Designing a minibinder against an antibiotic biosynthesis monooxygenase

The target is an antibiotic biosynthesis monooxygenase from Ktedonobacteria, or possibly one domain of it.

Target sequence: MMQRNDNEVTEDKVTLPPVVLINVFEVPIEKGSAFVEWWKQSSEALKKEAGFIDAKLHRSLQPGARFQFINIAHWETAESLELARTKNQEVLQSLTPGRGTPALYEITAQY

Starting binder sequence: MPDFAALYAAVKTREQLEALRDELRRTFRSYKARAAAGGRFSPEDEENLRQAQRFTFLLYEKLQ

Here is the predicted structure of the unmutated complex.
């Protein structure tokens, strides 16, 4: 009886779906532009790190929203995110004009 | 695989927190090596990786 061999042409992709970092930011309305610039500078450092996939900063369309901005980022693993943030602490410790509330998610369904 | 939930619940000192971080990093290195070698992951492996992801994030929050 022949077993299928792991040396077949199709290679197993051995990762779970990427992890999703969602960070909601309370930012005073008058500090929105400064916050976007802070985010861009931080992202320049982070986008170079192993395991970074993408990041998008979203501005609320609602007047007076408590969370003026939401960042949604994809990383290969929670470890890659942890290593990247630890390596780049100096940039990430720069004064932010807002307060972030981060949480990590896995993709559980998509179309 | 280490019981990360039990280890996390038992952390009382910075030294224990850093030891747990190092154990999590070893777990990720093991998975990365298996992936690089073309290994397949069982459902148990996927759940173990999910737990490692969860506690890596929770640990980072404690380190802040």
């Amino acid at each position: 009886m022949m077993q299928r061999n792991d040396n077949e042409v199709t290679e197993d992709k051995v990762t779970l779906p990427p992890v999703v970092l969602i960070n909601v930011f309370e930012v005073p309305i008058e500090k929105g532009s400064a916050f976007v610039e802070w985010w861009k500078q931080s992202s320049e450092a982070l986008k170079k790190e192993a395991g970074f996939i993408d990041a998008k900063l979203h501005r609320s369309l609602q007047p007076g929203a408590r969370f003026q901005f939401i960042n949604i980022a994809h990383w290969e693993t929670a470890e890659s995110l942890e290593l990247a943030r630890t390596k780049n602490q100096e940039v990430l410790q720069s004064l932010t004009p807002g307060r972030g509330t981060p949480a990590l998610y896995e993709i559980t369904a998509q179309y | 695989m280490p019981d990360f939930a039990a280890l996390y619940a038992a952390v009382k000192t910075r030294e224990q927190l850093e030891a747990l971080r190092d154990e999590l990093r070893r777990t990720f290195r093991s998975y990365k090596a298996r992936a690089a070698a073309g290994g397949r992951f069982s459902p148990e492996d996927e759940e173990n990786l999910r737990q490692a992801q969860r506690f890596t994030f929770l640990l980072y929050e404690k380190l802040q």

All structures and all effects on binding described here are computed predictions, not measurements.

1. Problem: Is editing binder Tyr60 to Asn predicted to sacrifice binding strength? Solution: Yes, predicted strength is sacrificed, and the starting design remains the parent, the best design so far. Tyr60, in the binder's third helix, rests against Glu82 and Arg85 on a target helix. With Asn there, the binder has no reliable modelled position on the target. A short polar side chain probably cannot replace the broad surface of the ring.

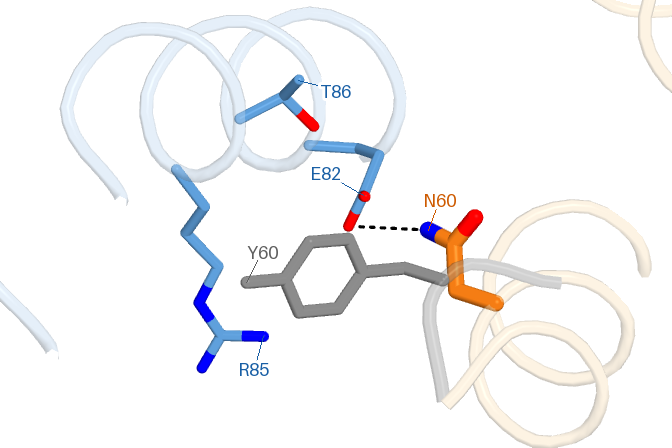
Binder Tyr60 to Asn near target Glu82, Arg85 and Thr86, with the old side chain gray, the new one orange and target residues blue. Throughout, dashed lines are the polar contacts of just the one model drawn; the text goes by what most predictions agree on, which may be fewer bonds.

2. Problem: True or false: the binder variant Arg21 to Glu would outperform the parent in predicted binding. Solution: False, it would underperform, and the parent stays. Arg21, in the binder's second helix, only grazes target Glu82, yet the variant cannot be placed with confidence. Reversing the charge sets one acid near another, so repulsion is a plausible cause.

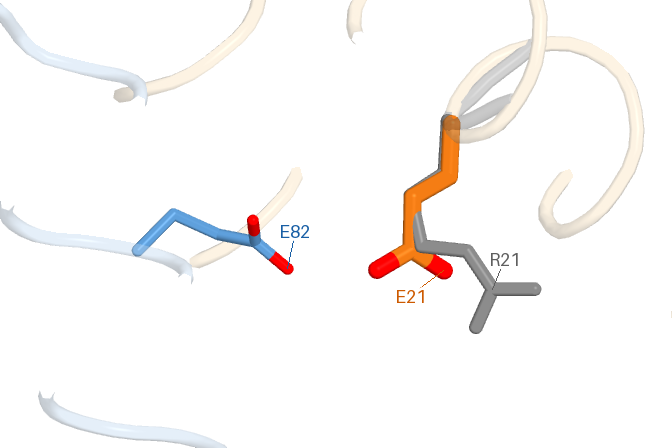
Binder Arg21 to Glu near target Glu82, with the variant laid onto the parent's pose.

3. Problem: Relative to the parent, would editing binder Glu46 to Trp be expected to raise or lower binding? Solution: Raise it, most likely by a large margin, and this variant becomes the parent. Glu46, in the third helix, hardly reaches target Leu16. Trp lies against Val14, Leu16 and Pro17, a nonpolar stretch of target loop that probably suits a large ring far better than a charge. Elsewhere, binder Arg21 settles against target Glu82 and binder Gln64 hydrogen-bonds to target Gln89, while binder Leu49 leaves target Leu16.

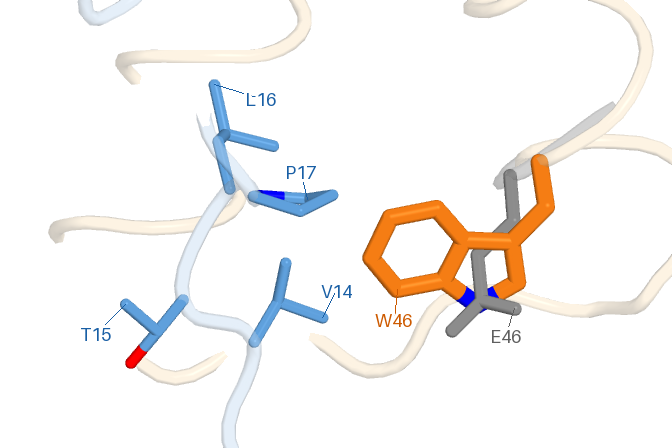
Binder Glu46 to Trp beside target Val14, Thr15, Leu16 and Pro17.

4. Problem: Give me a call on binder Gly38 to Ala together with Phe57 to Ile: keep, cut, or indifferent? Solution: Cut; predicted binding worsens sharply. Phe57, in the third helix, covers Leu21, Pro102, Ala103 and Leu104 on the target's strands. Ile retains only Leu104 of these and adds Ala78. Loop residue 38 loses its faint touch on target Asp12. The whole binder shifts, and its Arg25 trades a salt bridge with target Glu82 for one with Glu79. Losing the ring is the likelier cause, but the two edits are not separated.

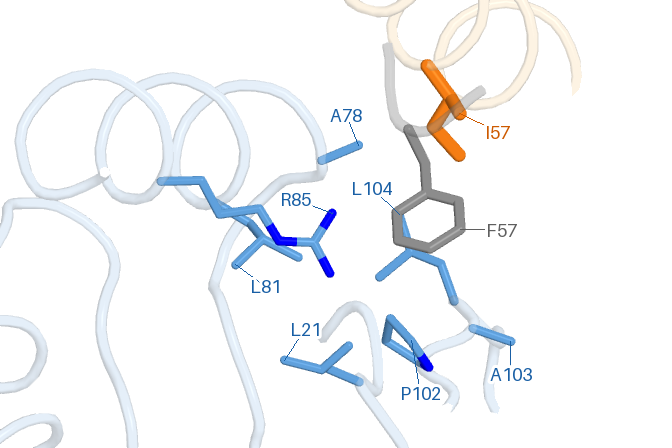
Binder Phe57 to Ile among target Leu21, Ala78, Leu81, Arg85, Pro102, Ala103 and Leu104.

5. Problem: Does editing binder Arg25 to His along with Arg54 to Leu sacrifice predicted binding strength? Solution: No, predicted strength improves, and both edits pass into the new parent. Arg25, in the second helix, forms a salt bridge with target Glu82 and leans on Leu83. His instead hydrogen-bonds to Glu82 and rests on Glu79, so a compact polar ring appears workable beside these acids. Position 54 has no lasting target contact as either residue. Binder Arg21 and Gln64 lose their recently gained contacts. Neither edit can be credited alone.

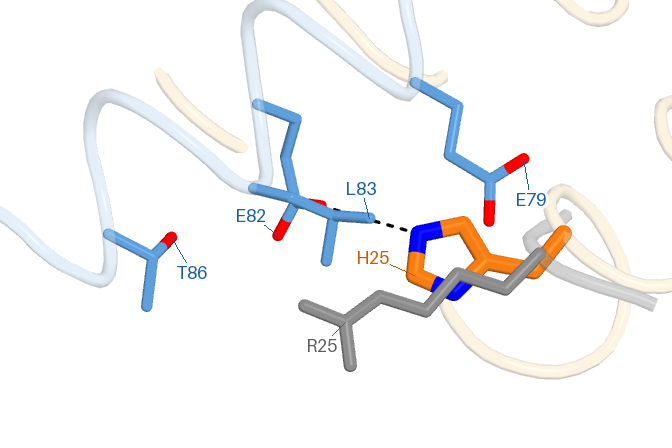
Binder Arg25 to His near target Glu79, Glu82, Leu83 and Thr86.

6. Problem: True or false: the binder variant Phe28 to Trp would outperform the parent in modelled binding. Solution: False, it would underperform, so the edit is dropped. Phe28, in the second helix, touches target Leu16, Thr77 and Glu79, whereas Trp holds only Thr77. The larger ring may be too bulky to sit well where these target loops meet the helix.

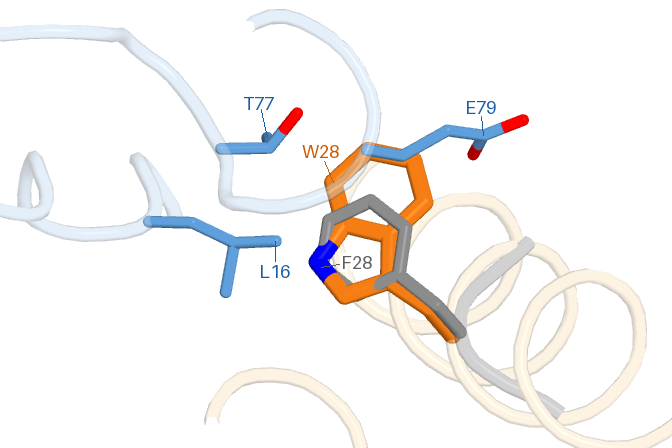
Binder Phe28 to Trp near target Leu16, Thr77 and Glu79.

7. Problem: Relative to the parent, would binder Gln53 to Glu plus Thr56 to Asn be expected to raise or lower binding? Solution: Lower it, most likely by a lot, so the parent stands. Both third-helix residues lie against target Ala78. Gln53 also hydrogen-bonds to its backbone, and Thr56 reaches target Glu82. The variant has no dependable modelled placement. Glu brings a negative charge toward an acidic surface and lacks Gln's side-chain hydrogen-bond donor, while Asn lacks Thr's methyl group. Either edit could be responsible.

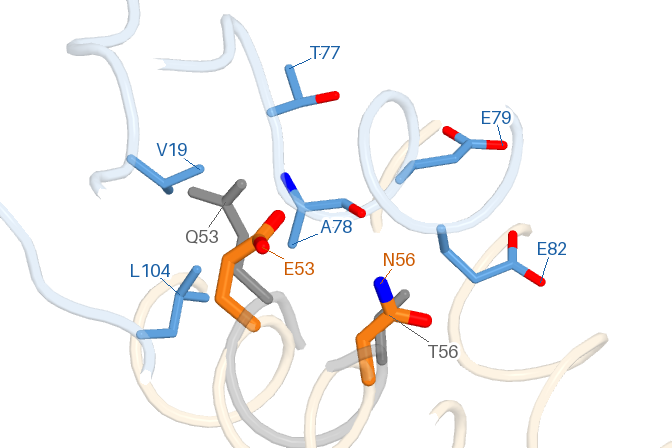
Binder Gln53 to Glu and Thr56 to Asn, laid onto the parent's pose near target Val19, Thr77, Ala78, Glu79, Glu82 and Leu104.

8. Problem: What is the call on binder Glu61 to Gln: keep, cut, or indifferent? Solution: Cut; predicted binding worsens greatly. Glu61, late in the third helix, forms a salt bridge with target Arg85. Gln only brushes target Pro102, and binder Phe28 loses touch with target Glu79. Since Gln is similar in shape but neutral, the missing negative charge may be what matters.

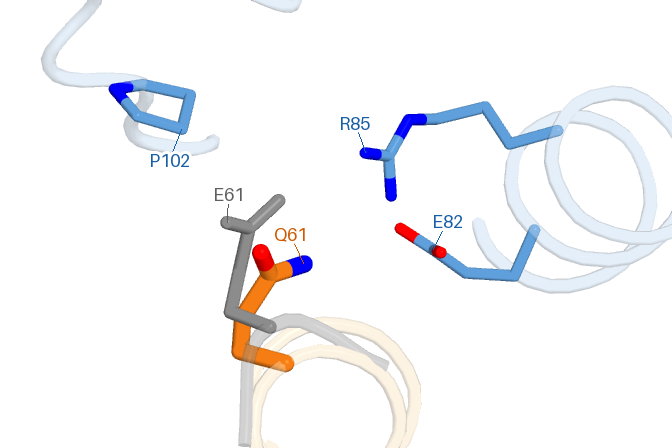
Binder Glu61 to Gln near target Glu82, Arg85 and Pro102.

9. Problem: Is editing binder Phe28 to Ile expected to sacrifice binding strength? Solution: No, predicted strength improves, and this variant is the new parent. Ile gives up target Leu16 but keeps Thr77 and Glu79. Around it, binder Arg21 regains target Glu82, binder His25 reaches target Leu83, and binder Lys32 forms a salt bridge with target Glu76. A smaller nonpolar side chain may let the second helix seat more closely, which also fits the setback with Trp.

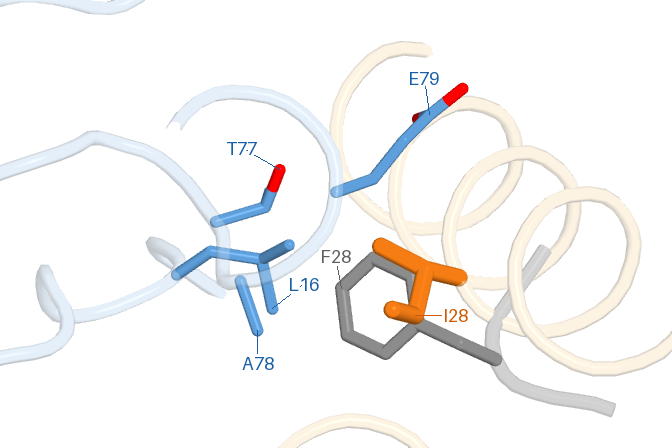
Binder Phe28 to Ile near target Leu16, Thr77, Ala78 and Glu79.

10. Problem: True or false: the binder variant Tyr60 to Met is predicted to outperform the parent. Solution: False, it would underperform, and Tyr stays. Met keeps target Glu82 and Arg85 and even adds Leu81. However, binder Glu61 loses its salt bridge with target Arg85, binder Trp46 leaves target Leu16, and binder Arg40 loses its hydrogen bond to the backbone of target Glu11. A flexible chain may support this interface less well than a rigid ring, despite some new contacts.

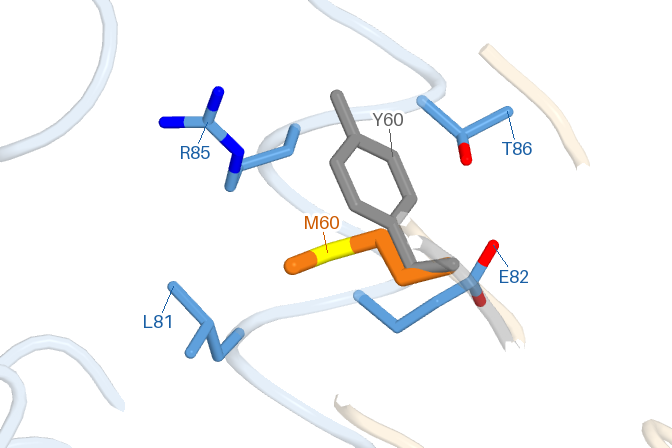
Binder Tyr60 to Met near target Leu81, Glu82, Arg85 and Thr86.

11. Problem: Relative to the parent, would binder Ser42 to Asn be expected to raise or lower binding? Solution: Neither; it would likely leave binding about the same, and the parent is retained. Ser42, in a binder loop, just skims target Glu11, and Asn has no persistent contact. Binder Arg40 loses its hydrogen bond to that residue's backbone, while binder Leu49 picks up target Leu16. This edge of the interface seems to tolerate small changes.

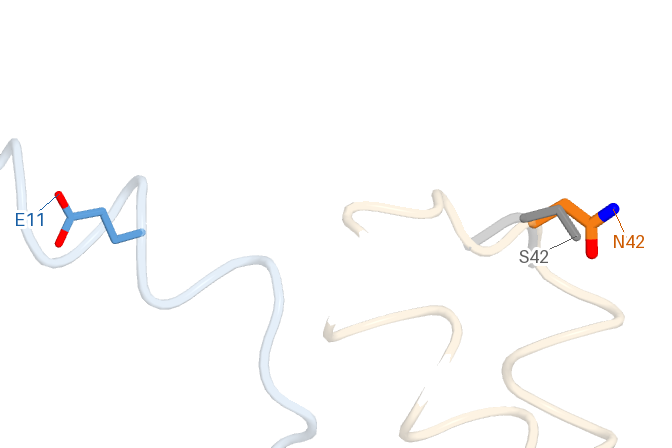
Binder Ser42 to Asn near target Glu11.

12. Problem: Give me a call on binder Arg50 to Leu: keep, cut, or indifferent? Solution: Cut; expected binding falls steeply. Arg50, in the third helix, lies along Glu106 in a target loop and forms a salt bridge with it. With Leu, no trustworthy arrangement of the complex emerges. Leu has neither the reach nor the charge to pair with that acid, suggesting that the pair helps anchor the binder.

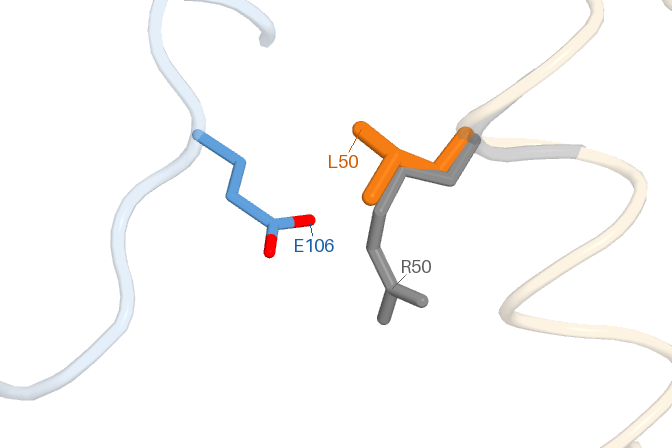
Binder Arg50 to Leu near target Glu106, with the variant laid onto the parent's pose.

13. Problem: Does editing binder Gln64 to Tyr sacrifice modelled binding strength? Solution: Yes, modelled strength is sacrificed, so the edit is left behind. Gln64, the binder's last residue, hydrogen-bonds to target Gln93. Tyr instead lies against target Thr86 and Gln89. Binder Arg21 also loses its salt bridge with target Glu82, and binder Arg40 its hydrogen bond to target Glu11. On this polar stretch of helix, a ring's packing apparently does not repay the lost polar links.

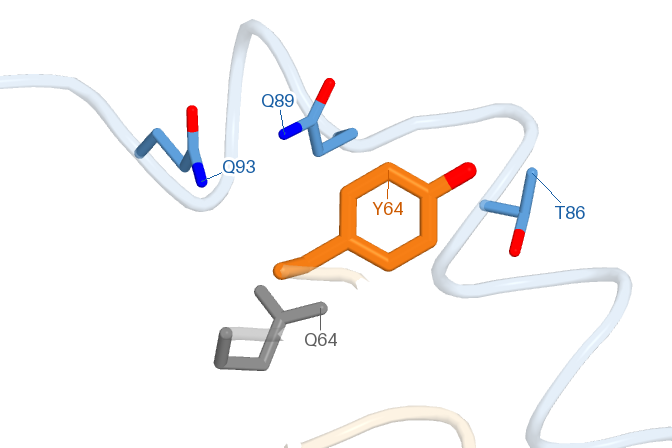
Binder Gln64 to Tyr near target Thr86, Gln89 and Gln93.

14. Problem: True or false: the binder variant Glu61 to Asp would outperform the parent in predicted binding. Solution: False, the two would roughly tie, and Glu stays. The shorter Asp loses the salt bridge with target Arg85 and makes no steady contact. Binder Leu49, Phe57 and Leu63 gain target Leu16, Leu81 and Glu82, respectively, while binder Trp46 leaves Leu16. The bridge itself thus looks dispensable. Given the result with Gln, a nearby negative charge may be enough, though the new packing could also compensate.

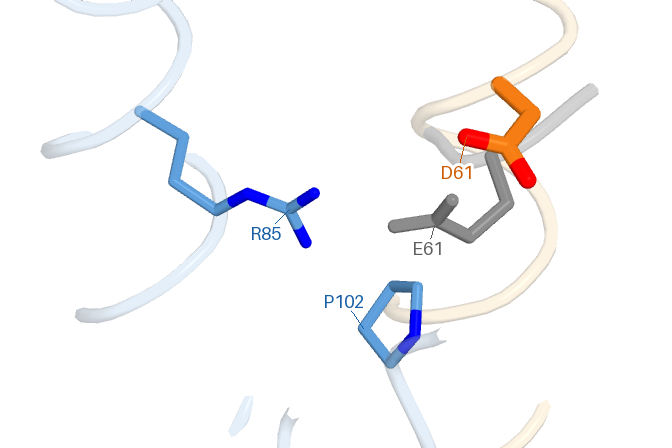
Binder Glu61 to Asp near target Arg85 and Pro102.

15. Problem: Relative to the parent, would binder Tyr60 to Lys be expected to raise or lower binding? Solution: Lower it, most likely by a wide margin, and the parent is unchanged. Lys still lies against target Glu82 and Arg85 and adds a hydrogen bond to Thr86, but binder Arg21 loses its hold on Glu82. As with Asn and Met, the missing ring may be the cost, perhaps made worse here by a positive charge beside target Arg85.

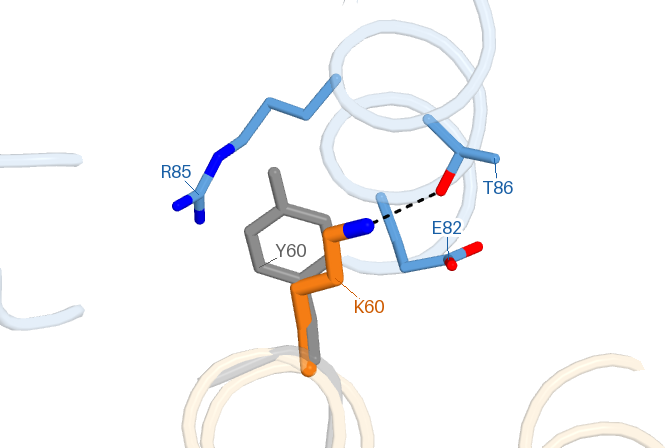
Binder Tyr60 to Lys near target Glu82, Arg85 and Thr86.

16. Problem: What is the call on binder His25 to Phe together with Lys32 to His: keep, cut, or indifferent? Solution: Cut; predicted binding worsens severely. Phe25 touches target Glu79, Glu82 and Leu83 but cannot make His25's hydrogen bond to Glu82. His32, farther along the second helix, keeps target Leu16 and adds Thr77, but loses the salt bridge with Glu76. Binder Arg21 also loses its bridge to target Glu82, and binder Arg40 lets go of target Glu11. Removing polar partners from an acidic surface probably hurts, though each edit's share is unknown.

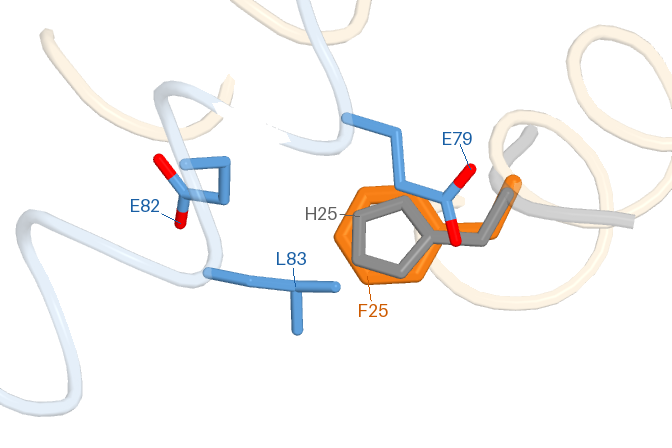
Binder His25 to Phe near target Glu79, Glu82 and Leu83.

17. Problem: Is editing binder Ala35 to Glu predicted to sacrifice binding strength? Solution: Yes, predicted strength is sacrificed, and Ala is retained. Ala35, in the second helix, sits against target Val14 and Leu16. Glu keeps both and adds Thr15, but binder Phe41 parts from target Val14 and binder Arg40 from target Glu11. A larger, charged side chain may crowd this nonpolar spot and displace the neighboring binder loop.

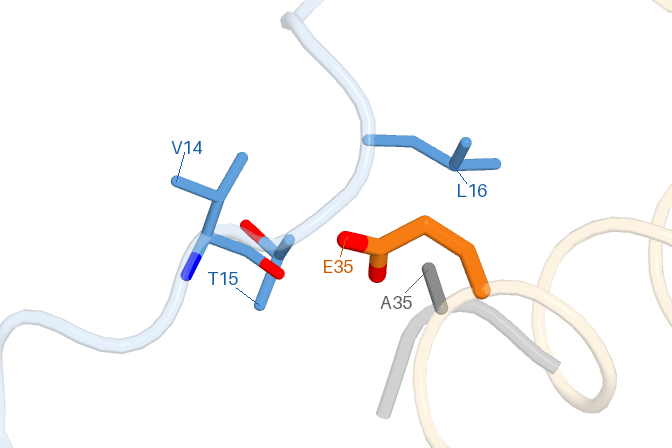
Binder Ala35 to Glu beside target Val14, Thr15 and Leu16.

18. Problem: True or false: the binder variant Phe57 to Met is expected to outperform the parent. Solution: False, it would underperform heavily, so Phe stays. Met retains target Pro102, Ala103 and Leu104 but loses Leu21. Binder Gln53 also leaves target Val19, and binder Arg40 loses its hydrogen bond to target Glu11. Met is nonpolar too, so the result suggests that this patch needs the breadth and shape of the ring.

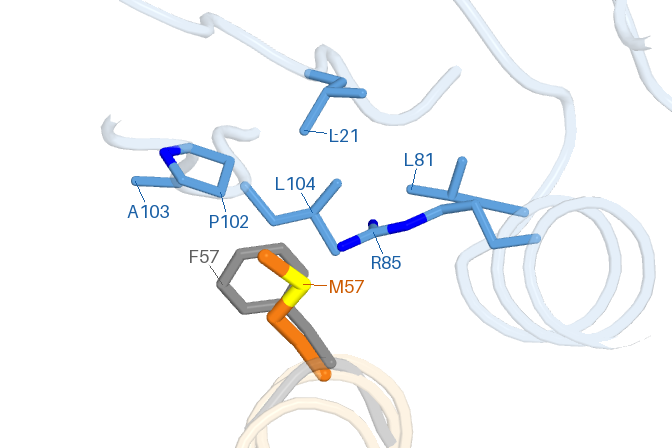
Binder Phe57 to Met among target Leu21, Leu81, Arg85, Pro102, Ala103 and Leu104.

19. Problem: Relative to the parent, would binder Phe57 to Gln be expected to raise or lower binding? Solution: Lower it, most likely by a great deal, and the edit is discarded. Gln hydrogen-bonds to target Arg85 but keeps only Leu104 of the strand patch. The binder also loses links to target Glu11, Val14 and Glu82. The new hydrogen bond seems a poor exchange for covering nonpolar surface. Like Ile and Met, Gln no longer reaches target Leu21.

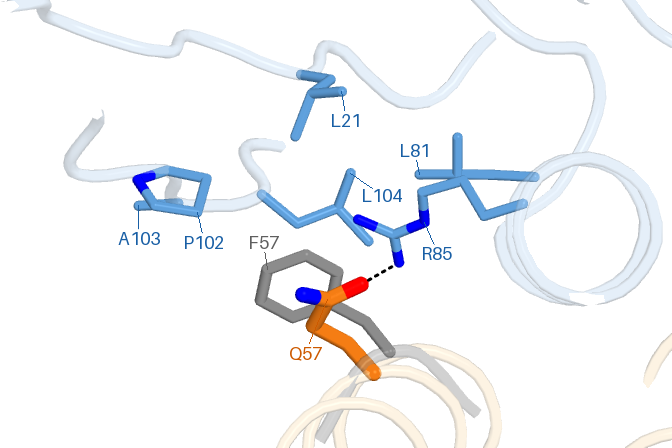
Binder Phe57 to Gln among target Leu21, Leu81, Arg85, Pro102, Ala103 and Leu104.

The best design overall is variant 9, which carries Arg25 to His, Phe28 to Ile, Glu46 to Trp and Arg54 to Leu. Its interface is modelled with confidence, and it is predicted to bind far better than the starting design.

Final binder sequence: MPDFAALYAAVKTREQLEALRDELHRTIRSYKARAAAGGRFSPEDWENLRQAQLFTFLLYEKLQ

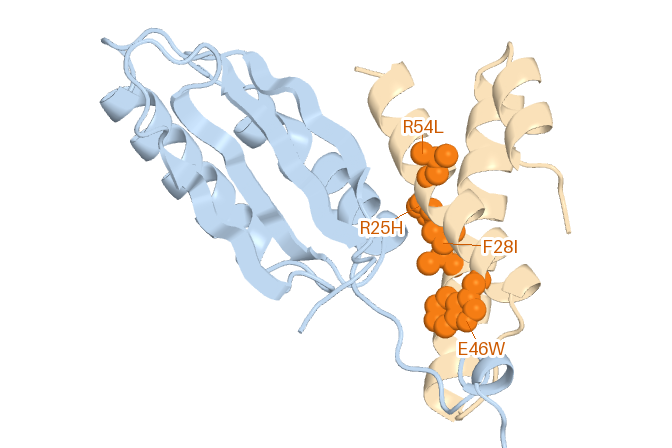
The final complex, with the target pale blue, the binder pale orange and the side chains that differ from the start as orange spheres.

The predictions favor a binder that covers two nonpolar patches of this target with aromatic rings. Binder Trp46 lies on the target's Val14, Leu16 and Pro17 loop, and binder Phe57 on the strand patch of Leu21, Pro102, Ala103 and Leu104. A further ring, binder Tyr60, rests on target Glu82 and Arg85 and fares better than every replacement tried. More compact nonpolar side chains are favored at binder positions 28, where Ile does best, and 35, where Ala beats Glu.

Around these, the predictions favor partners for the target's charges: binder Arg50 for target Glu106, binder Arg21 for target Glu82, and an acid at binder position 61 near target Arg85. Binder Gln64 supplies a hydrogen bond to target Gln93. Binder His25, Lys32, Gln53 and Thr56 are also worth retaining along the target's Glu76 to Leu83 stretch, though they were changed only in paired edits.

The predictions argue against removing the rings at binder positions 57 and 60, adding bulk at 28, placing an acid at 21 or 35, and neutralizing 50 or 61. Touching more target residues does not by itself improve predicted binding, particularly when neighboring contacts are lost in exchange.